The target was a Rieske domain-containing protein from Actinomycetes.

Target sequence: MEVRVGSVEDVRRDGCRTVDVNGRRVGVISVGEEFYAISDRCPHMGASMCAGSLSGTLVAAGPHEYVYGKAGRVIRCPWHGWEFDIESGRSLLEPKRVGLKTYRVTQQDGEVVLHV

Starting nanobody, numbered sequentially along the chain: EVQLLESGGGLVQPGGSLRLSCAASGFRFRFFATSWVRQAPGKGPEWVSGISGDGRYTYYADSVKGRFTISRDNSKNTLYLQMNSLRAEDTAVYYCAKPAASPDGGEFDYRGQGTLVTVSS

This is the structural model for those sequences.
Amino acid sequence: MEVRVGSVEDVRRDGCRTVDVNGRRVGVISVGEEFYAISDRCPHMGASMCAGSLSGTLVAAGPHEYVYGKAGRVIRCPWHGWEFDIESGRSLLEPKRVGLKTYRVTQQDGEVVLHV
Amino acid sequence: EVQLLESGGGLVQPGGSLRLSCAASGFRFRFFATSWVRQAPGKGPEWVSGISGDGRYTYYADSVKGRFTISRDNSKNTLYLQMNSLRAEDTAVYYCAKPAASPDGGEFDYRGQGTLVTVSS
Repeated sequence: MEVRVGSVEDVRRDGCRTVDVNGRRVGVISVGEEFYAISDRCPHMGASMCAGSLSGTLVAAGPHEYVYGKAGRVIRCPWHGWEFDIESGRSLLEPKRVGLKTYRVTQQDGEVVLHV
Repeated sequence: EVQLLESGGGLVQPGGSLRLSCAASGFRFRFFATSWVRQAPGKGPEWVSGISGDGRYTYYADSVKGRFTISRDNSKNTLYLQMNSLRAEDTAVYYCAKPAASPDGGEFDYRGQGTLVTVSS
């Protein structure tokens, strides 16, 4: 099933746009030239992920060394601060236990299209 | 249209201070973390500092920790960098950047001309 999310320009301006699909909220994220789609509902308390922010995080670069990485790949829940990779949907802290469902997103004739 | 406009650079003596600003427009500023990246003469870009969209999380390169403070004002769509205890090695063009989701390590999207900081006696 294809759901039209909006124009590429509008989605890029918004950064993250929530779409309702059969009673589920899906957040469509724009960063750079790319689009990603995740469940907009944080797994714990249901906060809107689009109300959070997109960032990087500190990643290990060796013993006792950390660098800022994953810029534009981490979405953070606005309420409890959990971080998720926007491509895989997995929690950064507990990737095997916690995640957000992800969806395929494409661009067609200047429109962003969600595939569910 | 996305714009990121840096200002506040200048000539300053070692030990001095400067405050950089970056005016953002054309996108939902609050959603994106933003960063300062600098480029010294003859060198590649160096990430300096980052701040989350809501301003609650800040990050610094080791070379600037304790001397630089990143902040933002989401009501004015503006990013700041307070630079104290400046050293000659801080001389560079400073850019503000929004994230790009590169699989290869968090590319930064630079849109401005940058602002030159020169630290010299």

Every structure and effect described here was predicted, and none was measured.

The first mutant changed the binder's G to R at position 26, R to L at position 28 and P to I at position 99. In CDR1, G26 had grazed target R13, and R28 had hydrogen-bonded to the backbone of target R13, D14 and C50. In CDR3, P99 had rested on target G72. The modelled interface deteriorated sharply, and no reliable binding arrangement emerged. Losing the arginine's bonds was a plausible cause, although the three effects could not be separated.

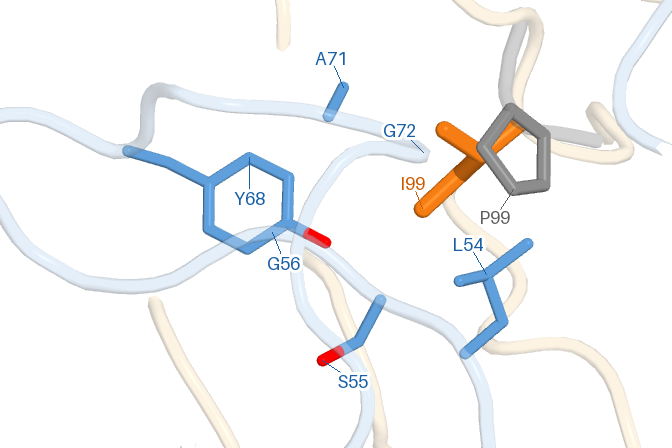
P to I at position 99, with the old side chain gray, the new one orange and target residues, including Y68, A71 and G72, blue. Here and below, any dashes link polar atoms that lie close in one sampled model; the text follows the consensus of the predictions, so the two can differ.

The next mutant altered CDR3: A to Y at position 100, P to K at position 103 and G to L at position 106. A100 had only brushed target V31, G32, A71 and G72, P103 had lacked a stable partner, and G106 had grazed target A71. Predicted affinity was higher, and this mutant replaced the starting design as the parent sequence. Y100 lay against target G32 and hydrogen-bonded to E33, the backbone of K103 bonded to target E34, and L106 met target K70, A71 and R73. CDR2 also gained contacts with target S53 to S55. The larger side chains probably helped CDR3 reach unused surface, but none could be credited alone.

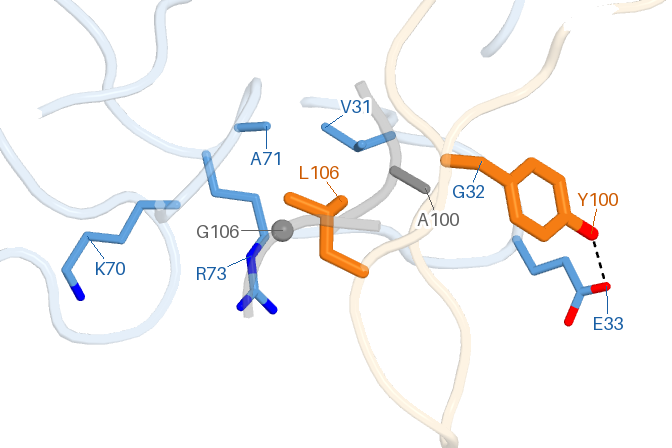
A to Y at position 100 and G to L at position 106, with target G32, E33, K70, A71 and R73.

Then came F to M at position 31, P to L at position 99 and L to Y at position 106. F31, in CDR1, had nestled among target G15, C16, I29, G52, S53, L54 and I75, while P99 and L106 had covered target K70 to R73. The mutant was expected to be a much weaker binder. M31 no longer reached target G15, I29 or I75, and both CDR3 positions largely disengaged. Methionine probably filled the hydrophobic pocket less well than the ring had, though all three mutations may have contributed.

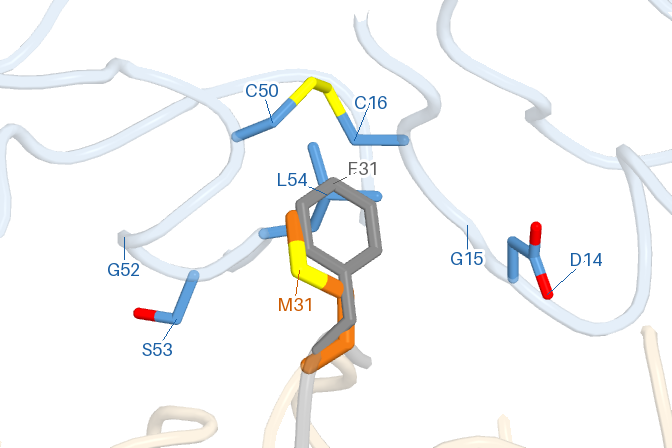
F to M at position 31, with target G15, C16, G52, S53 and L54.

A to K at position 101 replaced a CDR3 residue that had touched target V31 and E34 and shared a backbone hydrogen bond with E33. The mutation was predicted to be harmful. K101 formed a salt bridge with target E34 and a hydrogen bond with Y36, but also pressed against target R73. Repulsion between these positive side chains, along with lost CDR2 contacts, may have outweighed the new bonds.

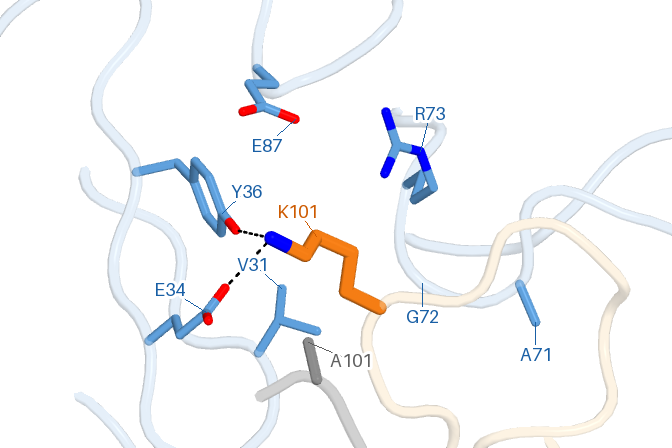
A to K at position 101, with target E34, Y36 and R73.

Two CDR1 mutations followed, R to H at position 30 and S to F at position 35. R30 had hydrogen-bonded to the backbone of target A51, and S35 had only just reached target Y68. Predicted affinity was far lower, and the binder could not be placed with confidence. A bulky ring may not have fitted where the small serine sat, but neither mutation was tried alone.

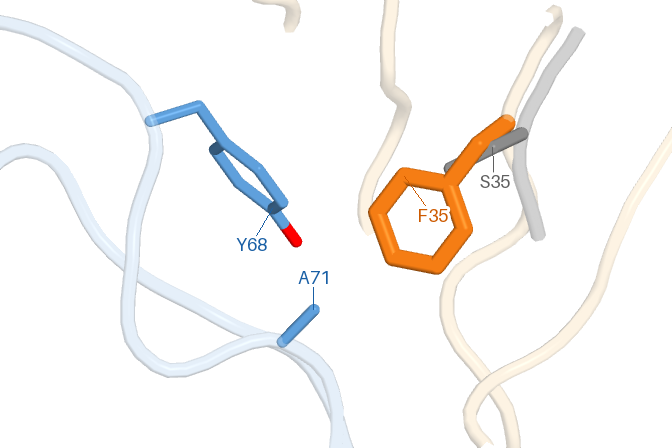
S to F at position 35, near target Y68 and A71.

F to V at position 27 changed a CDR1 residue that had leaned on target R13. The modelled interface deteriorated. Valine still touched that arginine, but binder F31 lost target I29 and binder F32 lost target L54, despite some gains elsewhere. The phenylalanine may have helped shape the loop so that its neighbours sat well.

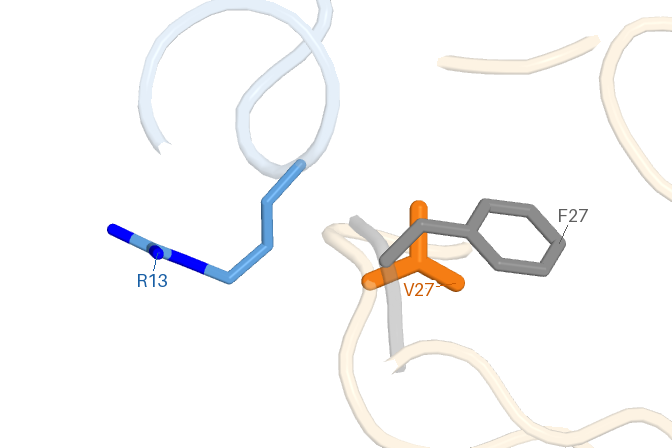
F to V at position 27, beside target R13.

Another mutant combined R to S at position 28, Y to F at position 59 and F to L at position 108. R28 had bonded to target R13, D14 and C50. Y59, in CDR2, had lain against target T57, L58 and Y68 and hydrogen-bonded to G56 and R76, and F108, in CDR3, had touched target A71. The set was predicted to be very harmful. S28 lost the bond to target C50, F59 kept the ring contacts without the hydrogen bonds, and L108 scarcely reached target A71. These losses probably added up.

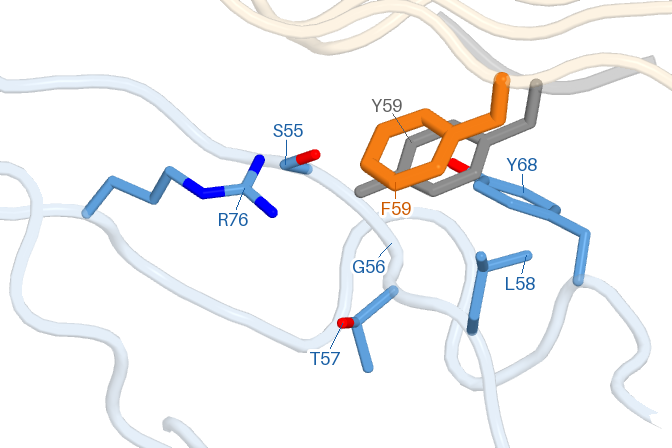
Y to F at position 59, with target G56, T57, L58, Y68 and R76.

R to H at position 28, F to Y at position 31 and F to W at position 108 were then made together. The old residues had held, respectively, the target backbone around D14, the pocket lined by target I29 and I75, and target A71. This mutant was expected to bind far more weakly, and it yielded no dependable model of the complex. A hydroxyl in the greasy pocket, histidine's shorter reach or tryptophan's bulk could each have been responsible.

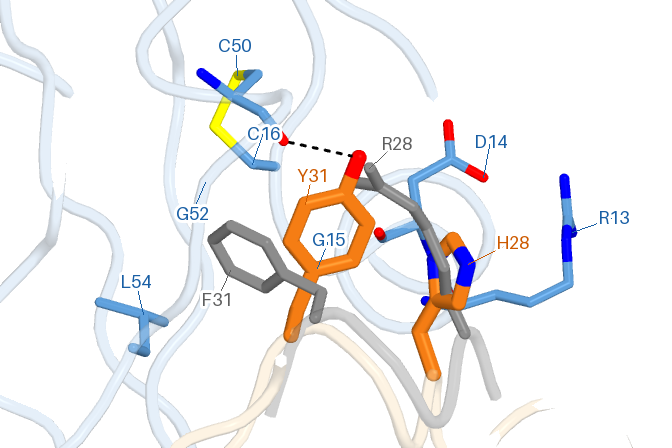
F to Y at position 31 and R to H at position 28, with target R13, D14, C16, C50 and L54.

The following mutant carried G to P at position 53, Y to I at position 100 and L to V at position 106. G53, in CDR2, had shared a backbone hydrogen bond with target L54, Y100 had engaged target G32 and E33, and L106 had touched target K70, A71 and R73. The modelled interface deteriorated severely, leaving the binder's position uncertain. Proline restricts the backbone and has no amide hydrogen to donate, so it was a reasonable suspect, though not an isolated one.

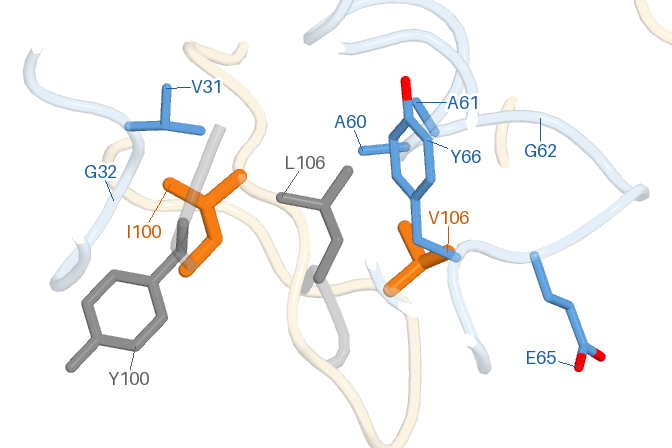
Y to I at position 100 and L to V at position 106, with target V31, G32, E65 and Y66.

G to Y at position 53 was tried by itself, replacing the same glycine that had bonded to target L54. Predicted affinity was much lower, and no convincing complex formed. This time position 53 alone was responsible. The close approach of the two backbones probably left no room for a large side chain, or the turn needed a shape that glycine adopts most easily.

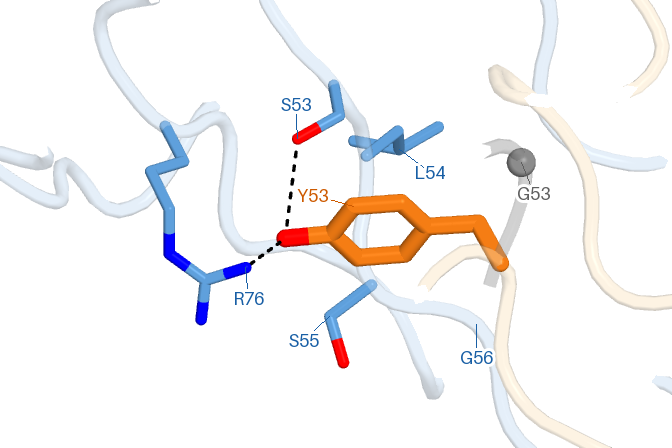
G to Y at position 53, with target S53, L54, S55 and R76.

G to L at position 53 was paired with Y to V at position 59. The glycine had adjoined target L54, and the tyrosine had spanned target G56 to L58, Y68 and R76. The pair was predicted to be strongly harmful, again with no trustworthy placement. This agreed with a need for glycine at position 53, although removing the tyrosine ring may also have mattered.

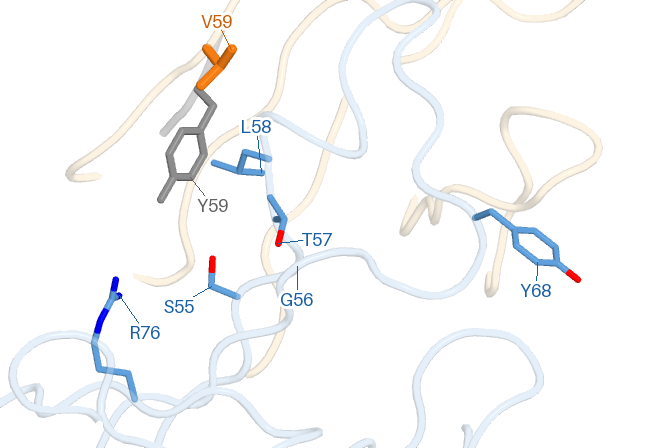
Y to V at position 59, with target G56, L58, Y68 and R76.

S to Q at position 102 lengthened a CDR3 residue that had skimmed target E33 and E34. The mutant was expected to be a weaker binder. Glutamine made only glancing contact with target R73, and the contacts offered no clear explanation for the decline.

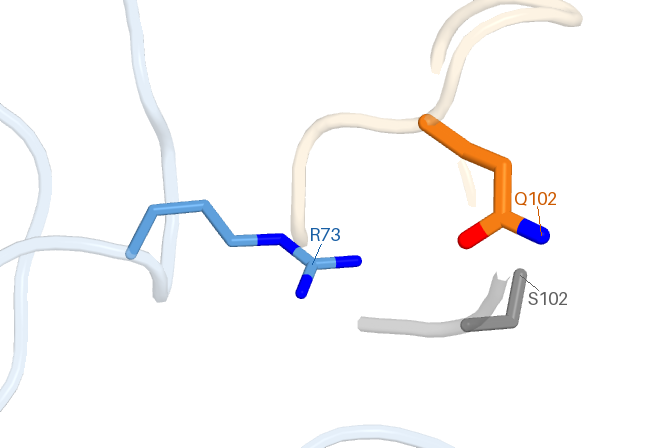
S to Q at position 102 near target R73, with the old binder superimposed on the new pose.

Next were Y to G at position 57 and A to H at position 101. Y57, in CDR2, had rested on target R76, and A101 had contacted target V31, E33 and E34. The modelled interface improved, and the mutant became the parent sequence. H101 settled among target V31, E34, Y36, G72 and R73, hydrogen-bonding to Y36 and to the backbone of V31, E33 and A71. G57 made no lasting contact, but binder D54 gained a salt bridge with target R76, which also lay near the like-charged binder R56. Histidine, being mostly neutral, may have filled its site without the repulsion that lysine met, although either mutation could have supplied the gain.

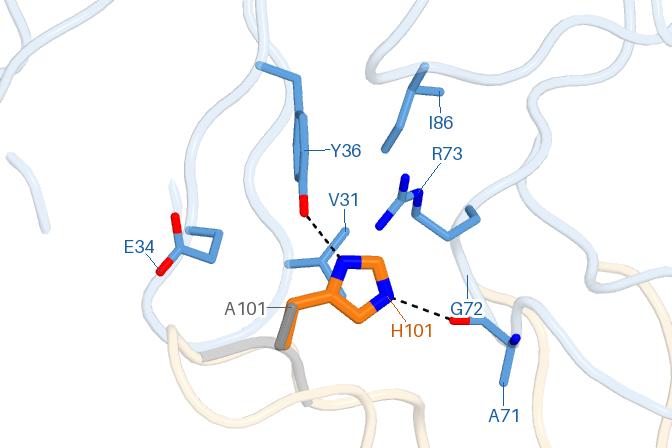
A to H at position 101, with target V31, E34, Y36, A71 and R73.

R to P at position 28 replaced the arginine that had bonded to the backbone of target R13, D14 and C50. Predicted affinity was far lower, and the binder found no well-defined position. Proline offers neither arginine's side-chain donors nor a backbone amide hydrogen, so it probably dismantled this network and may also have distorted CDR1.

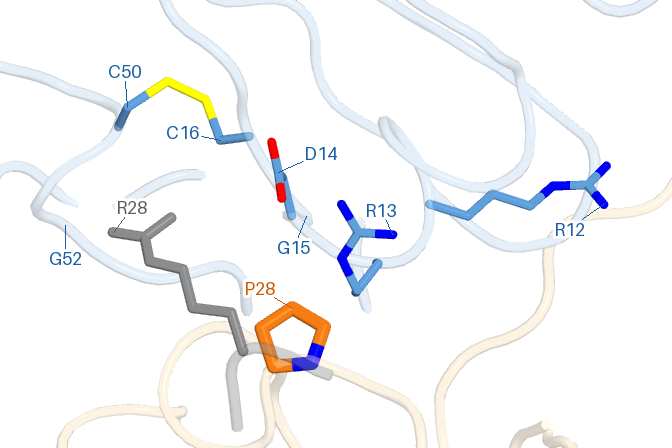
R to P at position 28, with target R13, D14 and C50.

D to K at position 54 reversed the charge of a CDR2 residue that had paired with target R76 and bonded through its backbone to target S53. The mutation was predicted to be very harmful. K54 turned to target A51 and G52, while binder S52 and G53 lost their hold on target S55 and L54. Exchanging attraction for repulsion near the target arginine probably displaced the loop.

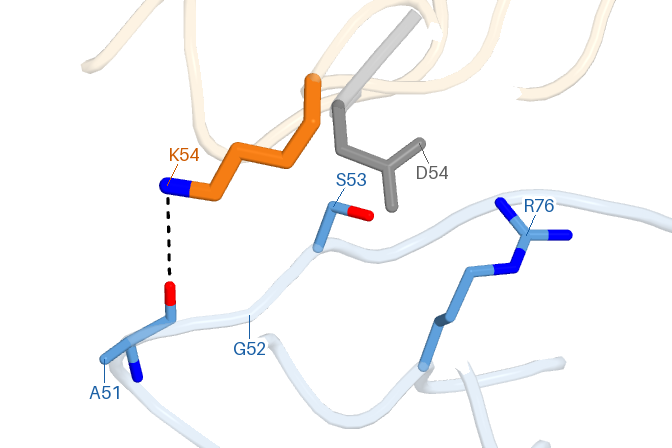
D to K at position 54, with target A51, G52, S53 and R76.

A further mutant joined R to G at position 30, A to G at position 33 and P to E at position 99. In this parent sequence, R30 had lightly touched target A51 to S53, A33 had sat against target S55, and P99 had covered target A71 and G72. The modelled interface deteriorated. All three new residues made only faint contact, and binder Y100 let go of target E33. The glycines may have loosened CDR1, and glutamate may have suited the small nonpolar patch poorly.

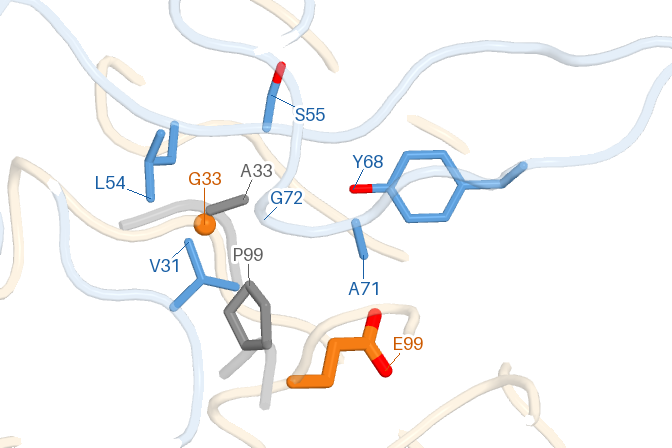
P to E at position 99 and A to G at position 33, with target L54, S55, A71 and G72.

A to Y at position 33 enlarged the CDR1 residue that had touched target S55. It was predicted to be harmless but brought no clear gain, so the parent sequence kept alanine. Y33 reached target L54, S55, G56 and A71, while binder Y59 lost target L58. There seemed to be room for a ring, with gains and losses roughly cancelling.

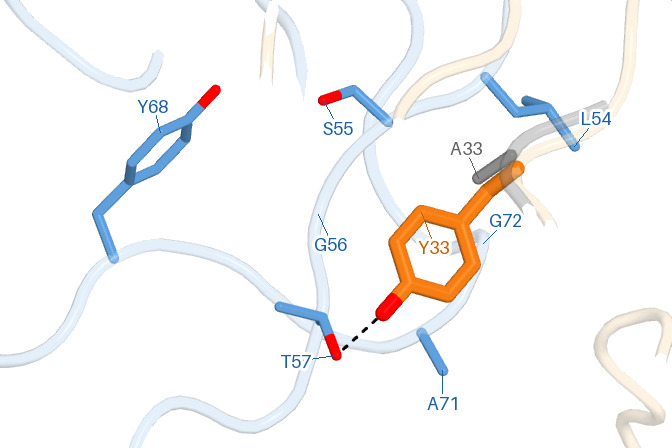
A to Y at position 33, with target L54, S55, G56 and A71.

L to H at position 106 changed the CDR3 residue that had lain against target K70 and R73. Predicted affinity was higher, and the mutation was carried into the parent sequence. H106 retained only the contact with target R73, so added contact did not explain the gain. A polar ring may simply have suited this charged patch better than leucine did.

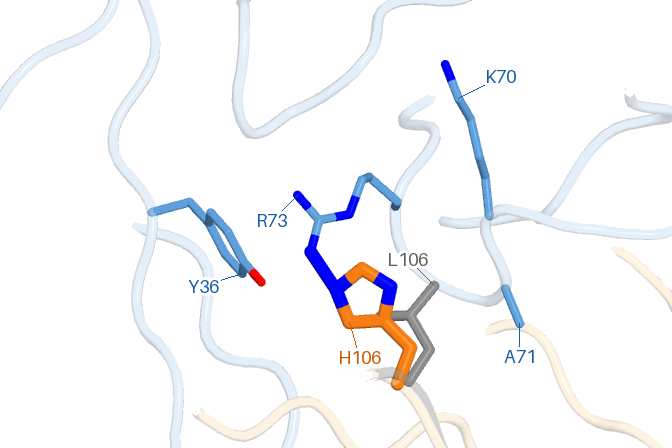
L to H at position 106, with target Y36, K70, A71 and R73.

That mutant was the best design overall, with a confidently modelled interface, and was expected to be a much stronger binder than the starting nanobody. It carried Y to G at position 57, A to Y at position 100, A to H at position 101, P to K at position 103 and G to H at position 106.

Final sequence: EVQLLESGGGLVQPGGSLRLSCAASGFRFRFFATSWVRQAPGKGPEWVSGISGDGRGTYYADSVKGRFTISRDNSKNTLYLQMNSLRAEDTAVYYCAKPYHSKDGHEFDYRGQGTLVTVSS

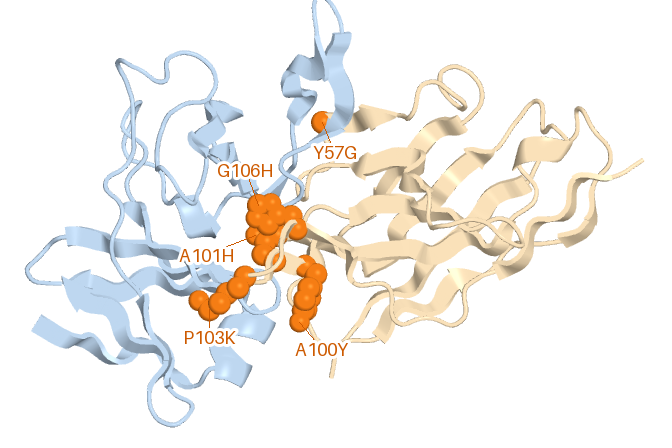
The whole final complex, with the target pale blue, the binder pale orange and side chains that differ from the start as orange spheres.

Taken together, the predictions favored a binder that engaged this target with all three loops. In CDR1 they favored arginine at position 28, bonding to the target backbone, and phenylalanine at 31, filling the pocket by target I29 and I75, although position 31 was only ever changed alongside others. Phenylalanine was preferred to valine at 27, whereas 33 accepted either alanine or tyrosine. In CDR2 they favored glycine at 53 against target L54, an acidic residue at 54 facing target R76 and, on evidence from combined mutations, tyrosine at 59.

Every predicted gain involved CDR3. The favored loop had tyrosine at 100 beside target E33, histidine at 101 between target Y36 and R73, and histidine at 106 against target R73. It also carried lysine at 103, which bonded through its backbone, and kept P99, S102 and F108. The predictions argued against replacing binder R28 or G53, lengthening position 102 to glutamine, and placing lysine at 54 or 101, where a positive charge would face the target's arginines.